# Shaping an antibody against a putative pterin dehydratase

A methionine sits on a helix of the target, forming a greasy patch with neighboring leucine and alanine residues, while acidic side chains lie nearby. The protein is a putative pterin-4-alpha-carbinolamine dehydratase from Alphaproteobacteria, and the binder is an antibody Fv.

Target sequence: MVEKIPADAWALMSSGLPAWKKLEGSDAIKRVIKFDNFNQAWGFMTRIALEAERINHHPEWLNIYGKVEVTLTTHECDGLSERDIILARFIDATVHEMTTNQEKEHA

Starting design: VH: QVQLVQSGAEVKKPGSSVKVSCKASGYLSTVNITSWVRQAPGQGLEWIGGIDEDEDKTNYNAKFQGRVTITVDKSTTTAYMELSSLRSEDTAVYFCARLVIDGDGSGDWVWGQGTTVTVSS VL: DIQMTQSPSSLSASVGDRVTITCKASQSISIFLAWYQQKPGKAPKFLIYAADTRASGVPDRFSGSGSGTDFTLTISSLQPEDFATYFCQQLRTDTKTFGQGTKLEIK

Computed backbone of the complex, before any changes:
Amino acid sequence: MVEKIPADAWALMSSGLPAWKKLEGSDAIKRVIKFDNFNQAWGFMTRIALEAERINHHPEWLNIYGKVEVTLTTHECDGLSERDIILARFIDATVHEMTTNQEKEHA
Amino acid sequence: QVQLVQSGAEVKKPGSSVKVSCKASGYLSTVNITSWVRQAPGQGLEWIGGIDEDEDKTNYNAKFQGRVTITVDKSTTTAYMELSSLRSEDTAVYFCARLVIDGDGSGDWVWGQGTTVTVSS
Amino acid sequence: DIQMTQSPSSLSASVGDRVTITCKASQSISIFLAWYQQKPGKAPKFLIYAADTRASGVPDRFSGSGSGTDFTLTISSLQPEDFATYFCQQLRTDTKTFGQGTKLEIK
């Protein structure tokens, strides 16, 4: 069911994920997100957790106050799959939405 | 900024071979993937094959059954597609396309202008 | 391999119309679908990848949707330059497969 992504498809998809860094020595991608406070970080993680459960694909993550580190990989294929891309895109959209709302509040 | 310029039109006899070139110029991304597609007159697009230079991997459409060879000359940034044992149904416009990732991370397929290959006696 | 079937094969529409073109895959391709626009005598132009993401420079009247086997390209308000043939292509496997095309004609 879960298969590796072809190289050209991966290259194209990863071009849309510039905030994500591929980890050396493993087939995983990581993004570090910093929020102004814990409430924002927790709200972000809560939104991601709900989506992760909906698609049955969960991140490895670390939260320290306003910082959230998210690592995505698919153990079933020992690397990166479409599920990692789908969740990464959702995370990026959520960060964009929350950053835009934050700018409106401070404006 | 990336431009792909293909070799000129060719008229070939059945049973012969054709080798189409596709030279890239301008800023090239770190992704070195070239794809070849053809379009017969009045028909849709047909994928022929592609090459990933970084993985040293080629993939071909099984329809061509060993008649196609895709190569790259890295020193001139030129890709080649050679189709042998030509038949009249191989008459088509042949396109190359290269995946380009800009410095801001945007991805796009940049296409060559096409090369018309006509196979007739 | 994976067959891509577009519907309709052709359609007629007027400037300002909203049109929808569909593409169906013979098996799941997740979100690995691209859309291309082609005018006579020209190379195809890359429109959409990842089923829903516009390529650089593509107007926002073009939108894509779908996942799995059923995909849709929508043009929200046709412009004179949009009359062309549209192709979908699956990128999920190493053998890339195009749909047969949909010709969009004026009137």

All structures and outcomes here come from computation, not from measurement. Numbering runs sequentially along each chain. Each variant is built on the best design so far, called the baseline, and compared with it.

## Light-chain I31R/F32T

This pair is predicted to diminish binding, so the starting design remains the baseline. Light-chain F32 rests against target I5, A9, M13 and E82, while its neighbor I31 only grazes the target. The variant has no reliable pose, but threonine is plausibly too small and polar to stand in for the ring.

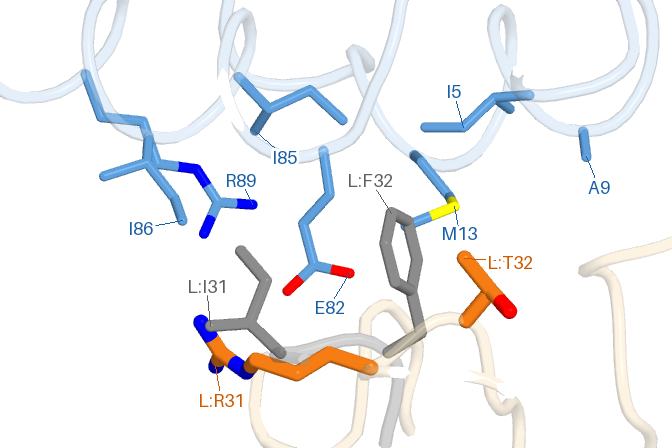
Light-chain I31R/F32T near target I5, A9, M13, E82 and R89, with old side chains gray, new ones orange and target residues blue. These views use one predicted model apiece and draw its polar contacts as dashes; only those that persist from model to model count as bonds in the text.

## Heavy-chain I33F/D104S

The predicted effect is strongly positive, and this variant becomes the baseline. In CDR-H1, phenylalanine keeps isoleucine's contacts with target A7 and D8 and also reaches A11. Heavy-chain position 104 makes no lasting contact before or after, so broader coverage of the helix is the likelier explanation, though the replacements are not tested separately.

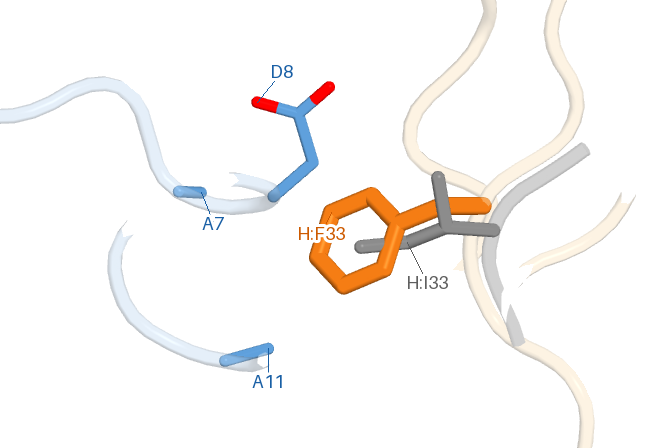
Heavy-chain I33F beside target A7, D8 and A11.

## Light-chain I31F/L91V

The prediction is essentially unchanged, and the baseline stays. Light-chain position 31 trades contact with target R89 for M13, E82, I85 and I86, while position 91 remains at the fringe of the interface. The contacts do not explain why the added packing brings no gain.

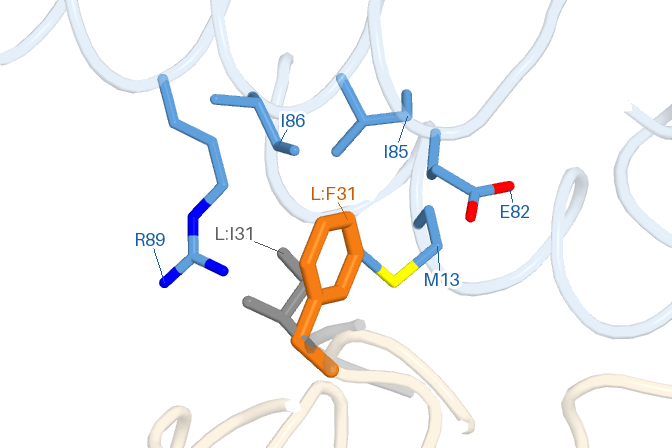
Light-chain I31F with target M13, E82, I85, I86 and R89.

## Light-chain D52W/R92K

This variant comes out far behind in the prediction and is dropped. In the baseline, light-chain D52 forms a salt bridge with target R89. Light-chain R92 forms one with target E82 and hydrogen-bonds to the backbone of E3 and K4. Tryptophan removes a charge and lysine offers fewer hydrogen-bond donors, so either could be costly, but the variant cannot be placed with confidence.

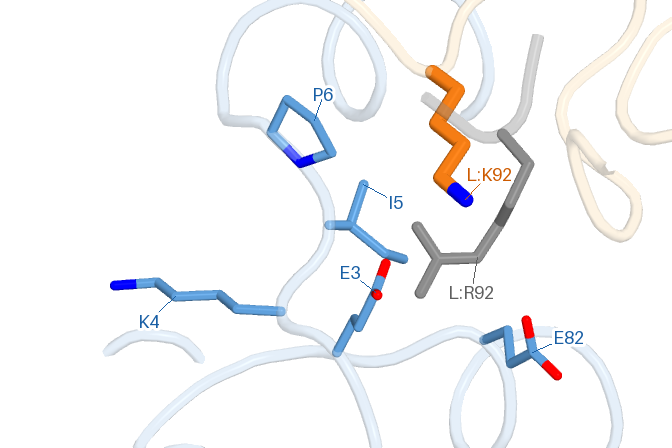
Light-chain R92K near target E3, K4 and E82.

## Heavy-chain I101E and light-chain S30H

The predicted effect is negative, and neither replacement is kept. Heavy-chain I101 lies against target A11 and S15, whereas glutamate only brushes A11. Light-chain H30 adds target I86 to the existing E82 contact, but light-chain F32 loses target A9. The lost packing may outweigh the gains.

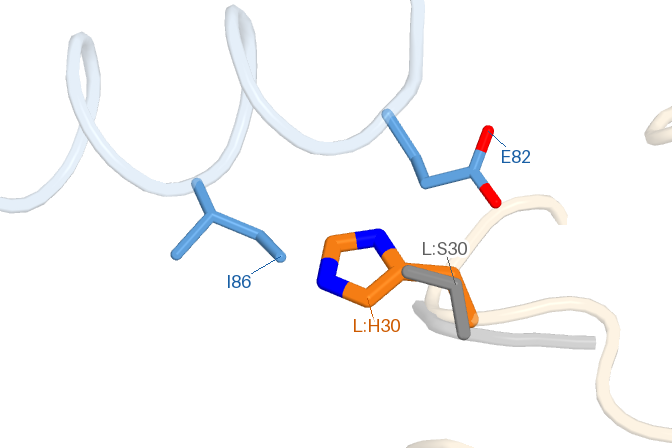
Light-chain S30H beside target E82 and I86.

## Light-chain L91F/K96R

Together these are predicted to boost binding, and both enter the baseline. Where light-chain L91 hardly reaches the target, phenylalanine settles against A9, L12 and M13. Light-chain R96 preserves the salt bridge to target D8 and adds contact with P6. Both larger side chains appear to fill space with suitable chemistry, although heavy-chain F33 gives up target A11.

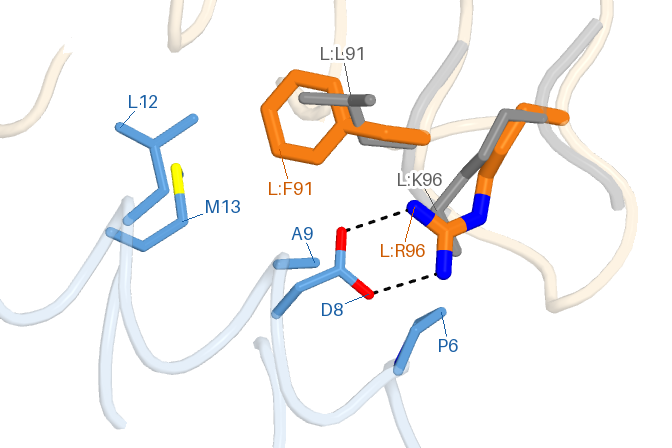
Light-chain L91F/K96R with target P6, D8, A9, L12 and M13.

## Heavy-chain F33L and light-chain S30M

This combination is predicted to diminish binding sharply, leaving the baseline in place. It alters both heavy-chain F33, which covers target A7 and D8, and light-chain S30, which meets target E82. With no dependable model of the new complex, the loss cannot be assigned to either.

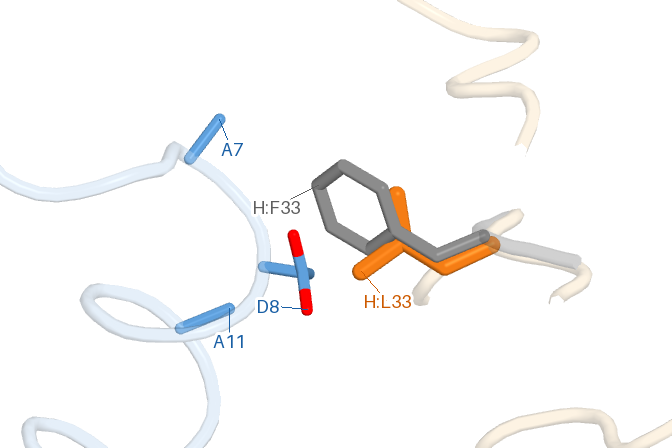
Heavy-chain F33L laid onto the earlier design's pose, near target A7, D8 and A11.

## Heavy-chain I101T/G107A

The variant comes out about level in the prediction and is not adopted. Heavy-chain T101 keeps target S15 but loses A11. The backbone hydrogen bond from heavy-chain position 107 to target S15 disappears, while heavy-chain G105 forms one instead. CDR-H3 seems able to exchange one arrangement for another.

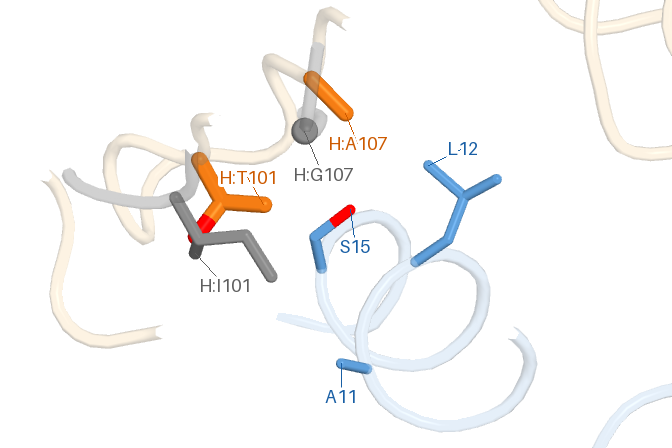
Heavy-chain I101T/G107A near target A11, L12 and S15.

## Heavy-chain F33K and light-chain R96S

The predicted effect is strongly negative, so the baseline holds. Serine at light-chain position 96 loses both the salt bridge to target D8 and the packing against P6. Heavy-chain K33 touches target D8 without supplying a substitute bridge, and no longer reaches A7. CDR-H3 also loses contacts with target L12 and S15, suggesting a wider loosening.

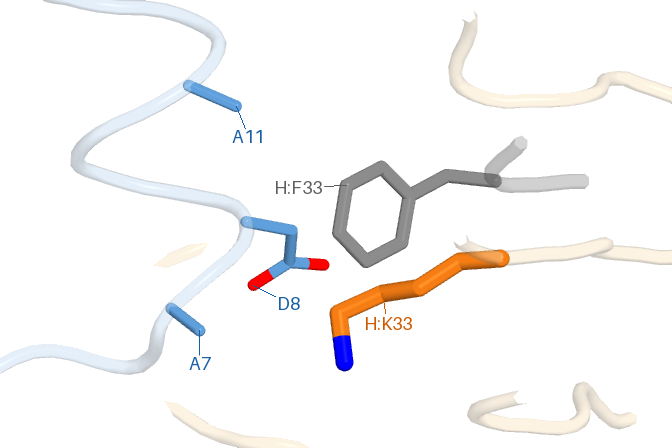
Heavy-chain F33K beside target A7, D8 and A11.

## Heavy-chain F33I/S104D

Restoring these starting residues is predicted to diminish binding, and the reversal is discarded. Isoleucine now contacts target D8 but not A7, and the aspartate only skims target P18. Heavy-chain G107 also loses its hydrogen bond to target S15. This fits a preference for the ring at heavy-chain position 33, though the same positions again change together.

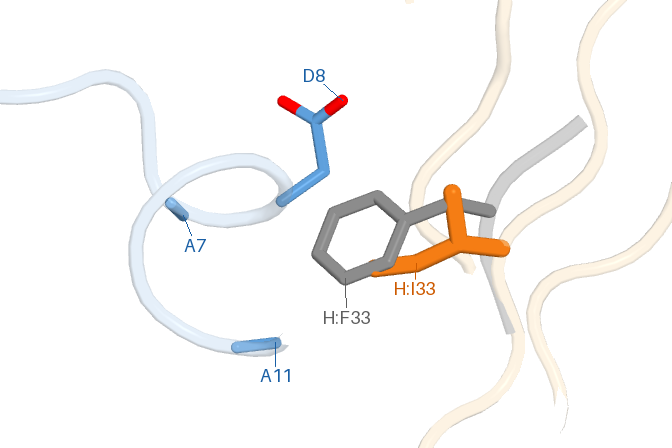
Heavy-chain F33I with target A7, D8 and A11.

## Light-chain S30Y/D94S

This variant comes out ahead in the prediction and becomes the baseline. Light-chain Y30 extends beyond target E82 to the hydrophobic I85 and I86. Light-chain D94 only grazes target P6, whereas serine hydrogen-bonds to target E3, and light-chain T93 now meets E3 too. Removing a negative charge may ease the approach to that glutamate. These gains apparently outweigh the CDR-H3 contacts lost at target A11 and S15.

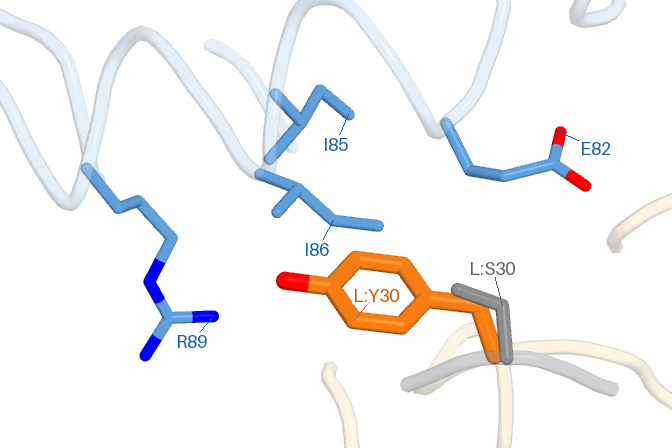
Light-chain S30Y beside target E82, I85, I86 and R89.

## Heavy-chain F33I and light-chain R92K

The predicted effect is negative, and the pair is set aside. Heavy-chain I33 still touches target A7 and D8. Light-chain K92 retains the salt bridge to target E82 but loses the backbone hydrogen bonds to E3 and K4, and its loop neighbors lose contacts with E3 as well. Arginine's branched tip seems to supply more than charge, although the missing heavy-chain ring may also matter.

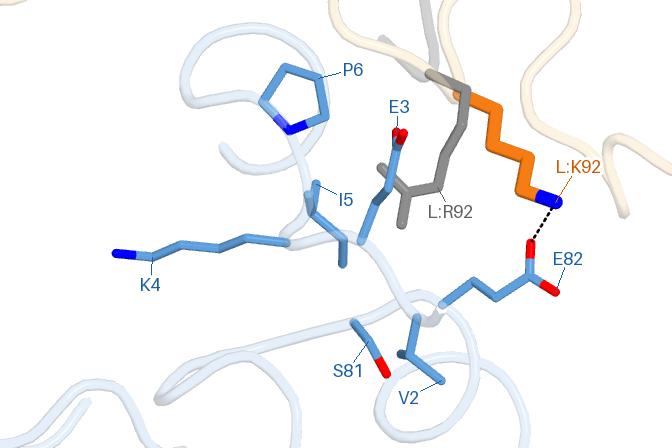
Light-chain R92K among target V2, E3, K4, S81 and E82.

## Heavy-chain I101F/G107I

The predicted effect is neutral, so the baseline is unchanged. Heavy-chain position 101 loses its contact with target L12, while the new isoleucine at heavy-chain 107 takes it up. Handing the same hydrophobic contact to another residue plausibly leaves little net difference.

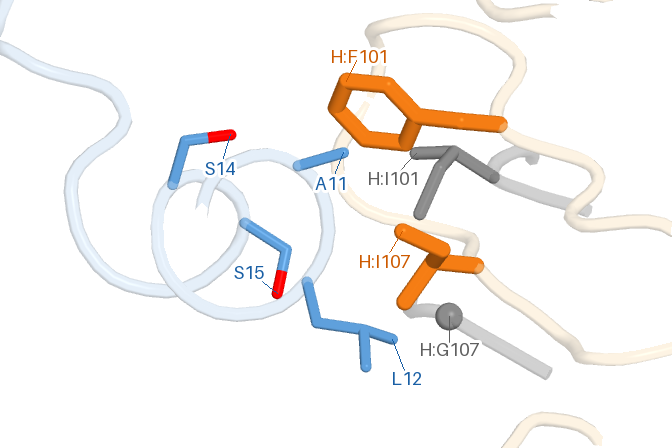
Heavy-chain I101F/G107I near target A11, L12, S14 and S15.

## Light-chain F32V/S94W

This pair falls far behind in the prediction and is not kept. Light-chain F32 spans target I5, A9, M13, E82 and I85, of which valine retains only E82. Light-chain W94 finds target P6 and A7 but gives up serine's hydrogen bonds to E3. Both the lost hydrophobic cover and the lost polar contacts could contribute.

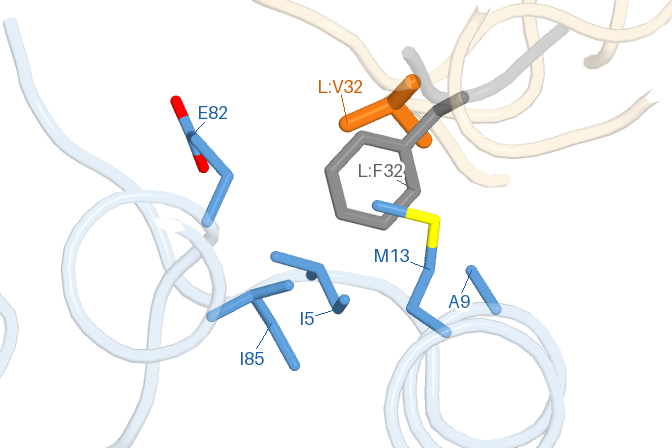
Light-chain F32V with target I5, A9, M13, E82 and I85.

## Light-chain Y49F/R92K

These conservative replacements are predicted to diminish binding, and the baseline stands. Light-chain F49 still leans on target L12 but lacks the hydroxyl to bond with S15. Light-chain K92 again keeps the bridge to target E82 while losing the E3 and K4 backbone, and light-chain T93 and S94 let go of target E3. Lost hydrogen bonds at either site may explain the decline.

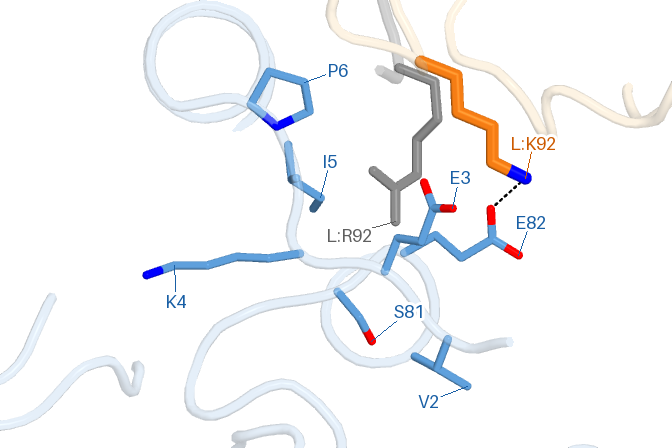
Light-chain R92K near target V2, E3, K4, S81 and E82.

## The final design

The best design overall carries heavy-chain I33F/D104S and light-chain S30Y/L91F/D94S/K96R. It comes out far ahead of the start in the prediction, with a confidently modelled interface.

Final sequence: VH: QVQLVQSGAEVKKPGSSVKVSCKASGYLSTVNFTSWVRQAPGQGLEWIGGIDEDEDKTNYNAKFQGRVTITVDKSTTTAYMELSSLRSEDTAVYFCARLVIDGSGSGDWVWGQGTTVTVSS VL: DIQMTQSPSSLSASVGDRVTITCKASQSIYIFLAWYQQKPGKAPKFLIYAADTRASGVPDRFSGSGSGTDFTLTISSLQPEDFATYFCQQFRTSTRTFGQGTKLEIK

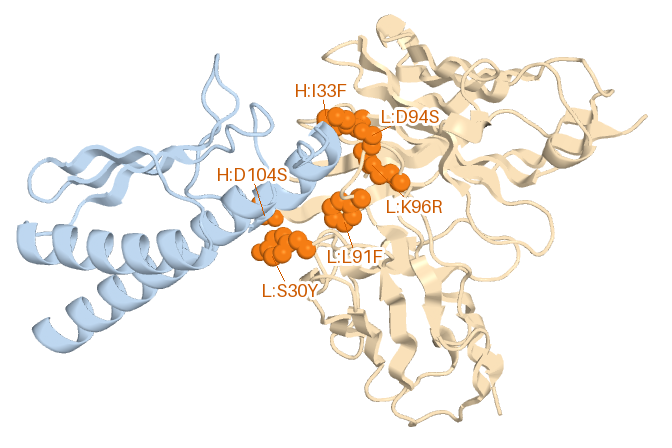
The whole final complex, with the target pale blue, the binder pale orange and side chains that differ from the start as orange spheres.

## What this target wants from a binder

The predictions favor aromatic side chains over the target's helices. Light-chain F32 and F91 cover the patch around target A9 and M13, light-chain Y30 reaches target I85 and I86, and heavy-chain F33 lies over target A7 and D8. Light-chain Y49 combines packing against target L12 with a hydrogen bond to S15.

Around that patch, they favor arginine at light-chain 96 for target D8, and at light-chain 92 for target E82 and the E3 and K4 backbone. A small, neutral hydrogen-bonding residue at light-chain 94 appears to suit target E3. Heavy-chain positions 101 and 107 tolerate the uncharged replacements tried, without a gain.

The predictions argue against shrinking light-chain F32, replacing heavy-chain F33, removing the charge at light-chain 96, or treating lysine as equivalent to arginine at light-chain 92. Because every variant changes a pair of residues, each of these single-position preferences remains an inference.